Engineer: The target is a bacterial A-adding tRNA nucleotidyltransferase, possibly just one domain: MLVRERMSSPVVTIPRDADYQGALALMQEKRLRRLPVVDRDRRLVGIVAERDLLLAATRYPRAGVDVGEFMATRLVTATPGMDLTGAARLMLEHRVGGLPVLDNGALVGIITESDIFRRFVETQDGA

The starting design is an antibody Fv, numbered sequentially along each chain: VH: QVQLVQSGAEVKKPGASVKVSCKAFGYTFTSYNIHWVRQAPGQGLEWVGWINPDRGSTNYAQKFQGRVTMTRDTSISTAYMELSRLRSDDTAVYYCAREHKKFWGFEIWGQGTMVTVSS VL: DIQMTQSPSSVSASVGDRVTIACRASESISVNLNWYQQRPGKAPQLLIYAASMLQSGVPSRFSGSGSGTDFTLTINSLQPEDFATYYCQQDQGTTWTFGGGTKLEIK

Backbone model:
Amino acid sequence: MLVRERMSSPVVTIPRDADYQGALALMQEKRLRRLPVVDRDRRLVGIVAERDLLLAATRYPRAGVDVGEFMATRLVTATPGMDLTGAARLMLEHRVGGLPVLDNGALVGIITESDIFRRFVETQDGA
Amino acid sequence: QVQLVQSGAEVKKPGASVKVSCKAFGYTFTSYNIHWVRQAPGQGLEWVGWINPDRGSTNYAQKFQGRVTMTRDTSISTAYMELSRLRSDDTAVYYCAREHKKFWGFEIWGQGTMVTVSS
Amino acid sequence: DIQMTQSPSSVSASVGDRVTIACRASESISVNLNWYQQRPGKAPQLLIYAASMLQSGVPSRFSGSGSGTDFTLTINSLQPEDFATYYCQQDQGTTWTFGGGTKLEIK
């Protein structure tokens, strides 16, 4: 089972210079827990979790601080051809709940713990 | 105030080239991509491509690949679109537009430049 | 390239009416869709980004919905200034594309 078979694709992205209130509103409206952050060349530069932006709201309730200030920049990524087990090991090793998926440097999807758990549940059908 | 101001109307013959300028005011020119969108008379909108003014990197619609060149001069906050080997069906209003400061999409638009290609 | 199909190509309606405009993508674009309004002789203006997020300064009678391939723009209680052409546009692919437009005319 490959990452491309279970990843969420296509993904929603946000520019690094978007403010956190706008990003949070988007995430809440679309029920997204993680949002890849890209630069204006569309290169992946970070990832934000909804939790990070909720914490930003307690510190900067009226300020328009950019998502780039809160994003994780030490990125761990997957490829479309990676096994789900490989992706799961990366999540465990790096203590992350989701990985951006890159194909020759281009962001093509996101794979999460939930995607892996859903695959596991499917393999248990009929047990 | 934030605005994009484009060069004036152009009349060209088939086979020629045209270069349209788009000057930015009221914001940091290098912070946001400039897109070019055209509209033939009585027709819809057609995306041509974008330029990142900071890096000079570009991305063009497949239809225009090989005929369009987008450049910029950061010293005067101006983007350019050059279209070569003009045909009569290149007659259109050409708009420049700036990406949204907080997401994608075209938040700020120039006034448009009419380019007429006729023999 | 991702093709965007709008329907109808034109619609006649009266002030106060509710109008719905459809946009369909040739492949899934998630919520990576924008809506624009263009009044005659003017540049387009952004109405909605990310399928349903209302641009600042746009009246609340405008709303957008949908995800994946099927999207709608709804205008509740049309006003005289709403008679214009409306375009959807995808920003998911490596190249961006517009729908063919929907002209909203006064009945």

How does it sit?

Analyst: The heavy chain surrounds the target's charged Arg40, Asp41 and Arg42 loop, while heavy Phe103 and Trp104 in CDR-H3 cover a hydrophobic patch around target Ile14. The light chain meets the target loop at Pro10 and the helix bearing Leu26, Glu29 and Lys30. However plausible, all structures and binding effects here are computed, not measured.

Engineer: Round one pairs heavy Lys101Asp with light Ser52Pro. The lysine grazes target Asp17, Ala18 and Arg40; the serine hydrogen-bonds to target Glu29 and Lys30.

Analyst: The pair ranks lower, so the start remains our template, the best design so far. Proline rests against both helix residues without hydrogen bonds, and heavy Glu99 loses its salt bridge to target Arg42. Either loss could matter.

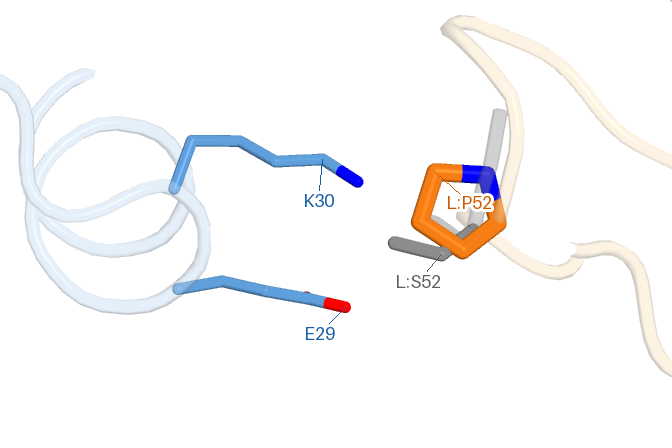
Light Ser52Pro beside target Glu29 and Lys30, with the old side chain gray, the new orange and the target's residues blue. Each close-up shows one of several predicted models, with close polar atoms joined by dashes; only those that persist from model to model count as bonds in the text.

Engineer: What about heavy Asn33Glu? This CDR-H1 asparagine lies against target Arg40 and hydrogen-bonds to its backbone.

Analyst: It is predicted to destabilize the complex greatly. No reliable pose emerges, but glutamate may be too long to preserve that backbone bond.

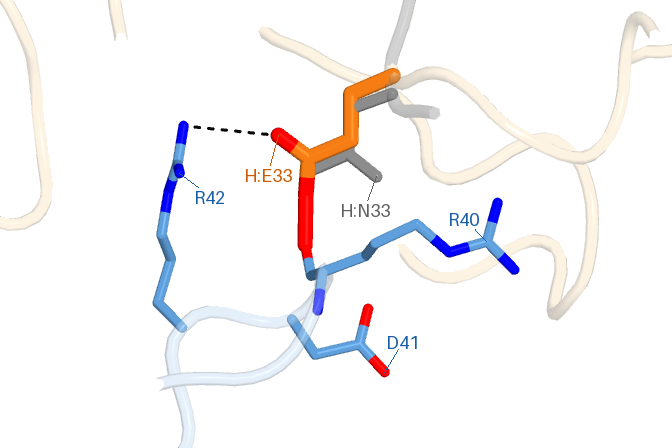
Heavy Asn33Glu with target Arg40, Asp41 and Arg42.

Engineer: And heavy Ser31Gly with heavy Arg55Leu? The serine brushes target Asp17 and Arg40; the arginine forms a salt bridge with target Asp41.

Analyst: Together they rank far lower, with the binding geometry uncertain. Leucine offers Asp41 no polar partner, though glycine could also loosen CDR-H1.

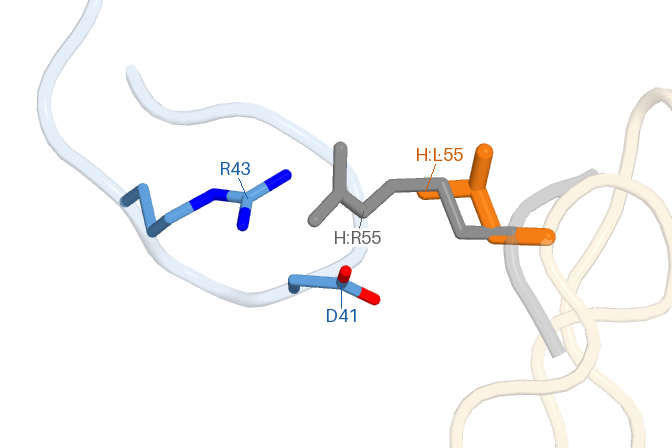
Heavy Arg55Leu near target Asp41 and Arg43.

Engineer: Light Ala50Asp changes a CDR-L2 residue whose backbone hydrogen-bonds to target Lys30.

Analyst: That is expected to hurt badly. The antibody cannot be placed with confidence; perhaps a carboxylate is poorly tolerated near hydrophobic target Leu26.

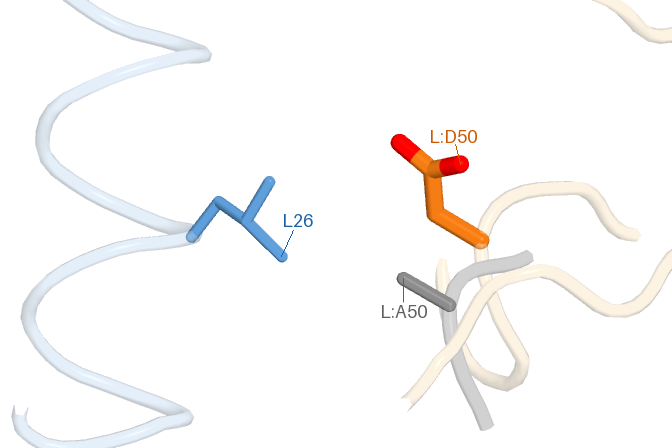
Light Ala50Asp beside target Leu26.

Engineer: How about heavy Asn33Gln plus heavy Lys101Leu? The asparagine holds target Arg40's backbone, while the lysine only skims the target.

Analyst: This variant is predicted to bind much more weakly, and its pose is unresolved. Glutamine keeps the amide, so extra length may be the trouble, although the leucine could contribute.

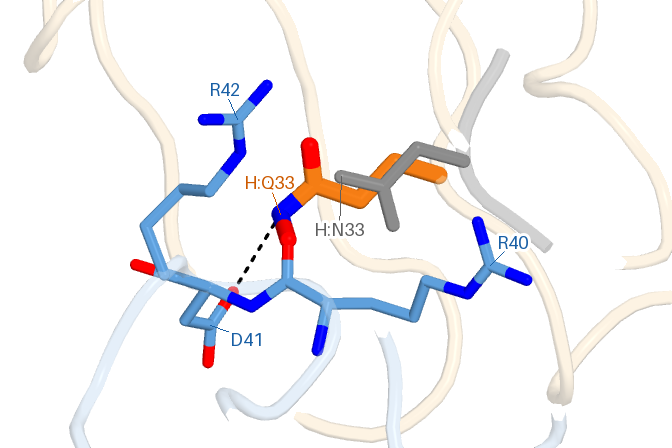
Heavy Asn33Gln with target Arg40, Asp41 and Arg42.

Engineer: Next come heavy Glu99Arg and light Ile29Gln. The glutamate forms salt bridges with target Arg40 and Arg42; the isoleucine hardly reaches target Pro10.

Analyst: They are predicted to impair binding severely. There is no dependable structure, but placing a positive charge between two arginines is the likelier cause.

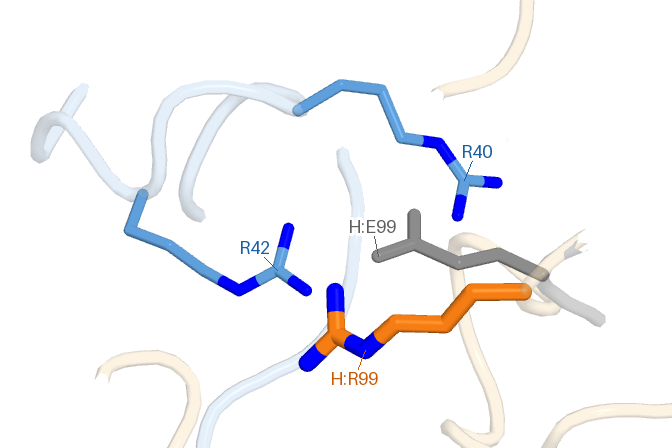
Heavy Glu99Arg, overlaid on the template's pose, with target Arg40 and Arg42.

Engineer: What of heavy Tyr32Asp with heavy Asn52Gln? The tyrosine leans on target Arg40, and the asparagine hydrogen-bonds to target Asp41.

Analyst: The combination ranks far lower and yields no trustworthy pose. Removing the ring or lengthening the amide might disturb the fit around that loop.

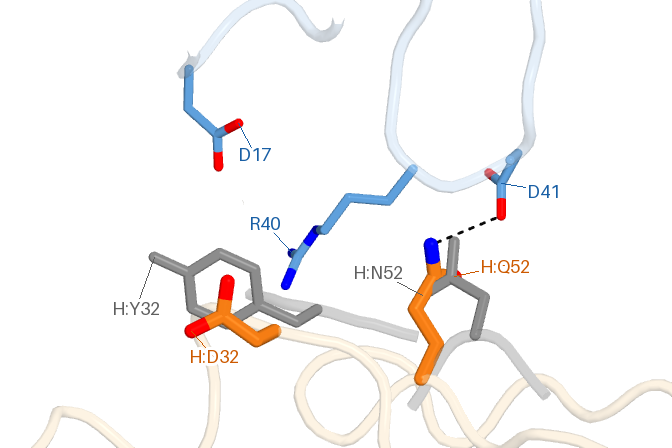
Heavy Asn52Gln and Tyr32Asp with target Asp17, Arg40 and Asp41.

Engineer: And heavy Asn33Trp alone, at the contact with target Arg40's backbone?

Analyst: It is predicted to destabilize the complex markedly. Its contacts are uncertain, but the indole probably crowds a site that suits a small amide. The template is still the starting design.

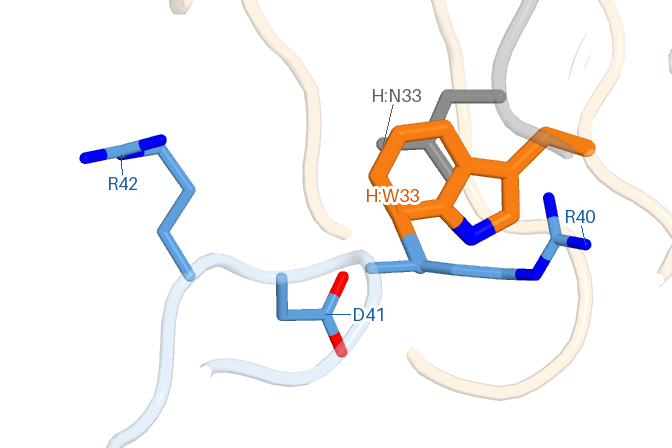
Heavy Asn33Trp with target Arg40, Asp41 and Arg42.

Engineer: Round nine combines heavy Arg55Ser and light Gln92Ser. The arginine pairs with target Asp41 but lies near target Arg43; the glutamine rests on target Pro10.

Analyst: This ranks higher, and both mutations enter the template. Heavy Ser55 hydrogen-bonds to Asp41, although heavy Ser57 stops doing so, and light Ser92 only grazes Pro10. Serine at heavy 55 plausibly keeps a polar partner for Asp41 while relieving repulsion from Arg43.

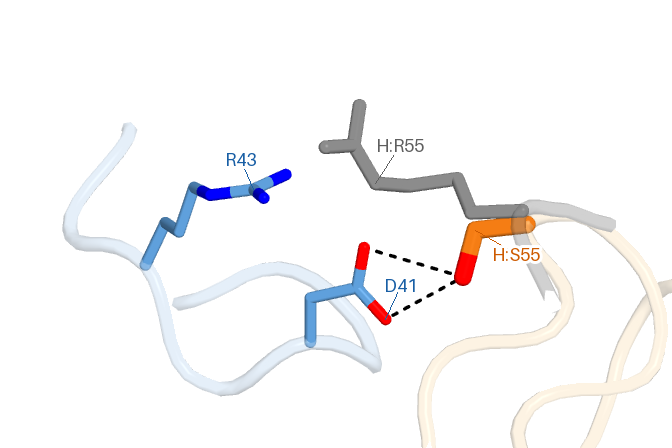
Heavy Arg55Ser near target Asp41 and Arg43.

Engineer: How do light Met53Phe and light Trp96Tyr fare? The methionine covers target Ala25, Leu26 and Glu29; the tryptophan lies against target Arg42.

Analyst: They are predicted to improve binding, and both carry forward. Phenylalanine covers the same helix residues, tyrosine hydrogen-bonds to Arg42, and light Thr94 now touches that arginine too. A broader surface against the helix or the added bond could explain the gain; their shares cannot be separated.

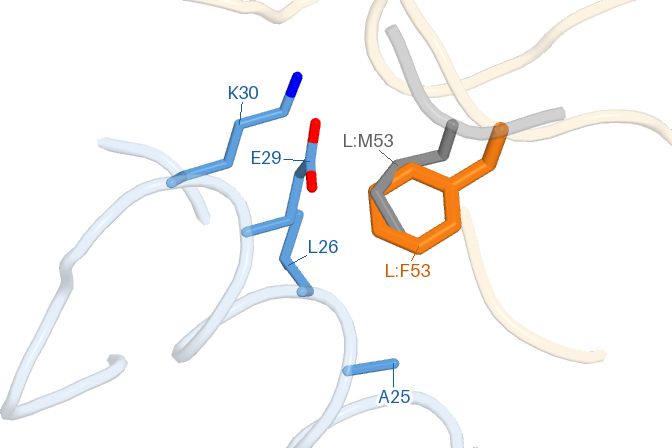
Light Met53Phe against target Ala25, Leu26, Glu29 and Lys30.

Engineer: Then heavy Asn33Tyr with light Asn32Val? These asparagines hydrogen-bond to the target backbone at Arg40 and Val11, respectively.

Analyst: Much weaker binding is predicted, with no settled arrangement. Tyrosine may be too bulky, and valine's side chain cannot hydrogen-bond, so both anchors are possibly lost.

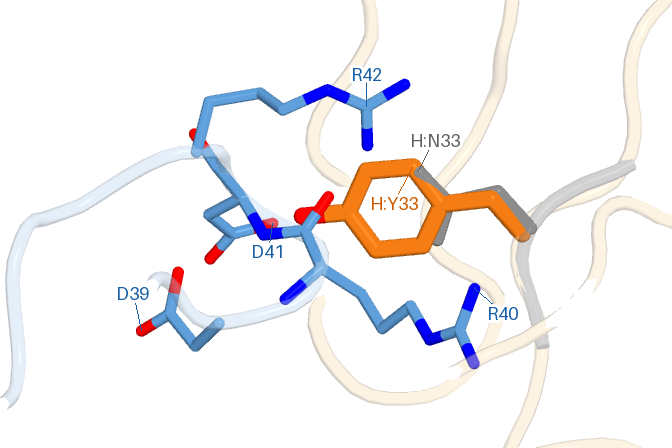
Heavy Asn33Tyr, overlaid on the template's pose, with target Asp39, Arg40, Asp41 and Arg42.

Engineer: Consider heavy Phe103Leu plus light Tyr96Leu. The phenylalanine sits on target Leu26, and the tyrosine bonds to target Arg42.

Analyst: These are expected to hurt greatly. Heavy Leu103 touches target Ile14 instead, light Leu96 makes no lasting contact, and light Thr94 loses Arg42. The smaller side chains probably underfill the space the rings occupy, though either could dominate.

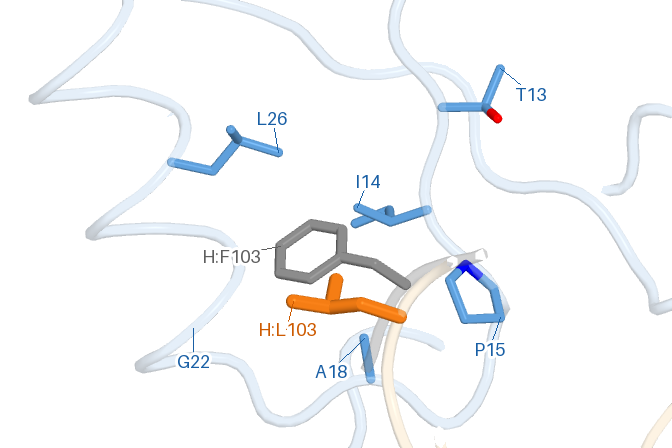
Heavy Phe103Leu among target Ile14, Pro15, Ala18, Gly22 and Leu26.

Engineer: Light Ser92Gln restores the glutamine where serine just brushes target Pro10. What happens?

Analyst: It ranks about the same, so the template keeps serine. Glutamine settles against Pro10 again without evident benefit, suggesting that heavy Arg55Ser drives the gain in round nine.

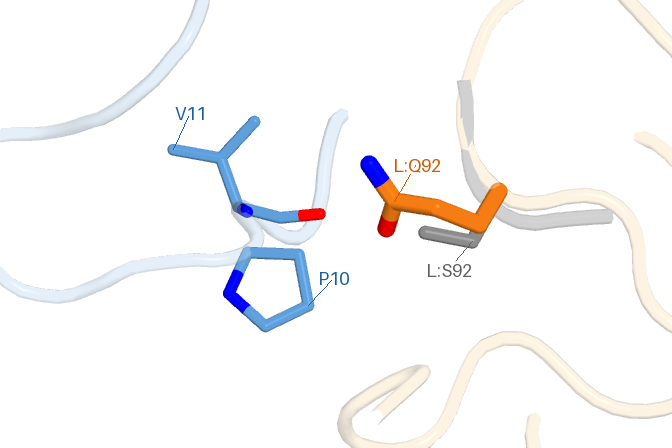
Light Ser92Gln beside target Pro10 and Val11.

Engineer: What about heavy Lys102Ser? That CDR-H3 lysine forms a salt bridge with target Asp19.

Analyst: It is predicted to stabilize the complex and joins the template. Serine fits against target Ala18 and hydrogen-bonds to Asp19's backbone, while heavy Lys101 gains salt bridges to target Asp19 and Asp66. A shorter residue seems to let its neighbor take over the charge pairing.

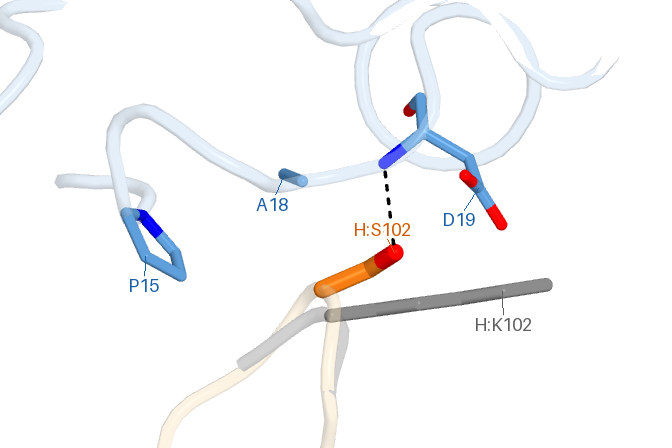
Heavy Lys102Ser with target Pro15, Ala18 and Asp19.

Engineer: And heavy Ser102Asp, replacing that serine against target Ala18 and Asp19's backbone?

Analyst: Predicted binding is essentially unchanged, and serine stays. Aspartate keeps both contacts despite the like charge of Asp19 nearby, so short length and backbone bonding may matter more here than charge.

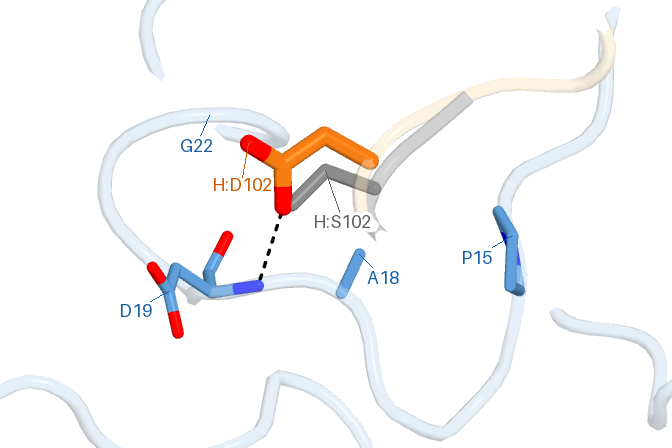
Heavy Ser102Asp with target Pro15, Ala18, Asp19 and Gly22.

Engineer: How about light Ser52Arg with light Tyr96Phe? The serine hydrogen-bonds to target Lys30, the tyrosine to target Arg42.

Analyst: The pair is predicted to impair binding and is not kept. Arginine gains a salt bridge to target Glu29, but light Ala50 loses its bond to Lys30. Phenylalanine scarcely reaches Arg42, which also loses its bridge to heavy Glu99. Those losses apparently outweigh the new charge pair.

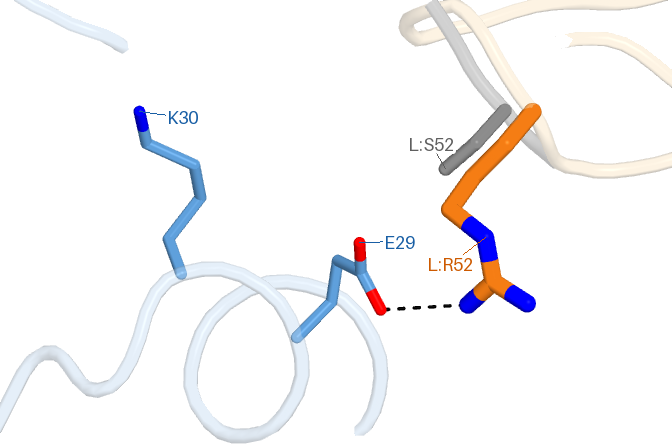
Light Ser52Arg beside target Glu29 and Lys30.

Engineer: Which design is best overall?

Analyst: The one carrying heavy Arg55Ser and Lys102Ser with light Met53Phe, Gln92Ser and Trp96Tyr. It ranks far higher than the start, with a confidently predicted interface: VH: QVQLVQSGAEVKKPGASVKVSCKAFGYTFTSYNIHWVRQAPGQGLEWVGWINPDSGSTNYAQKFQGRVTMTRDTSISTAYMELSRLRSDDTAVYYCAREHKSFWGFEIWGQGTMVTVSS VL: DIQMTQSPSSVSASVGDRVTIACRASESISVNLNWYQQRPGKAPQLLIYAASFLQSGVPSRFSGSGSGTDFTLTINSLQPEDFATYYCQQDSGTTYTFGGGTKLEIK

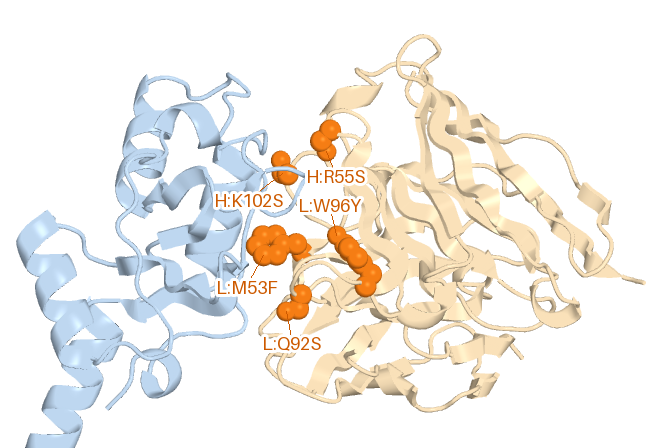
The final complex, with the target pale blue, the binder pale orange and side chains that differ from the start as orange spheres.

Engineer: So what does this target want from a binder?

Analyst: Around the target's Arg40 to Arg42 loop, the predictions favor acidic heavy Glu99, compact polar residues at heavy 33, 52 and 55, and a hydrogen-bonding ring at light 96. They favor aromatics at heavy 103 and 104 and light 53 over the hydrophobic patch and helix. Near target Asp19, they prefer a short polar residue at heavy 102 beside heavy Lys101. Small light Ala50 and Ser52 hold target Lys30, light Asn32 bonds to the target backbone, and light 92 accepts serine or glutamine.

The clearest things to avoid are larger residues at heavy 33 and aspartate at light 50. Paired mutations also argue, less directly, against reversing heavy Glu99's charge, trading the rings at heavy 103 and light 96 for leucine, or removing the hydroxyls at light 52 and 96.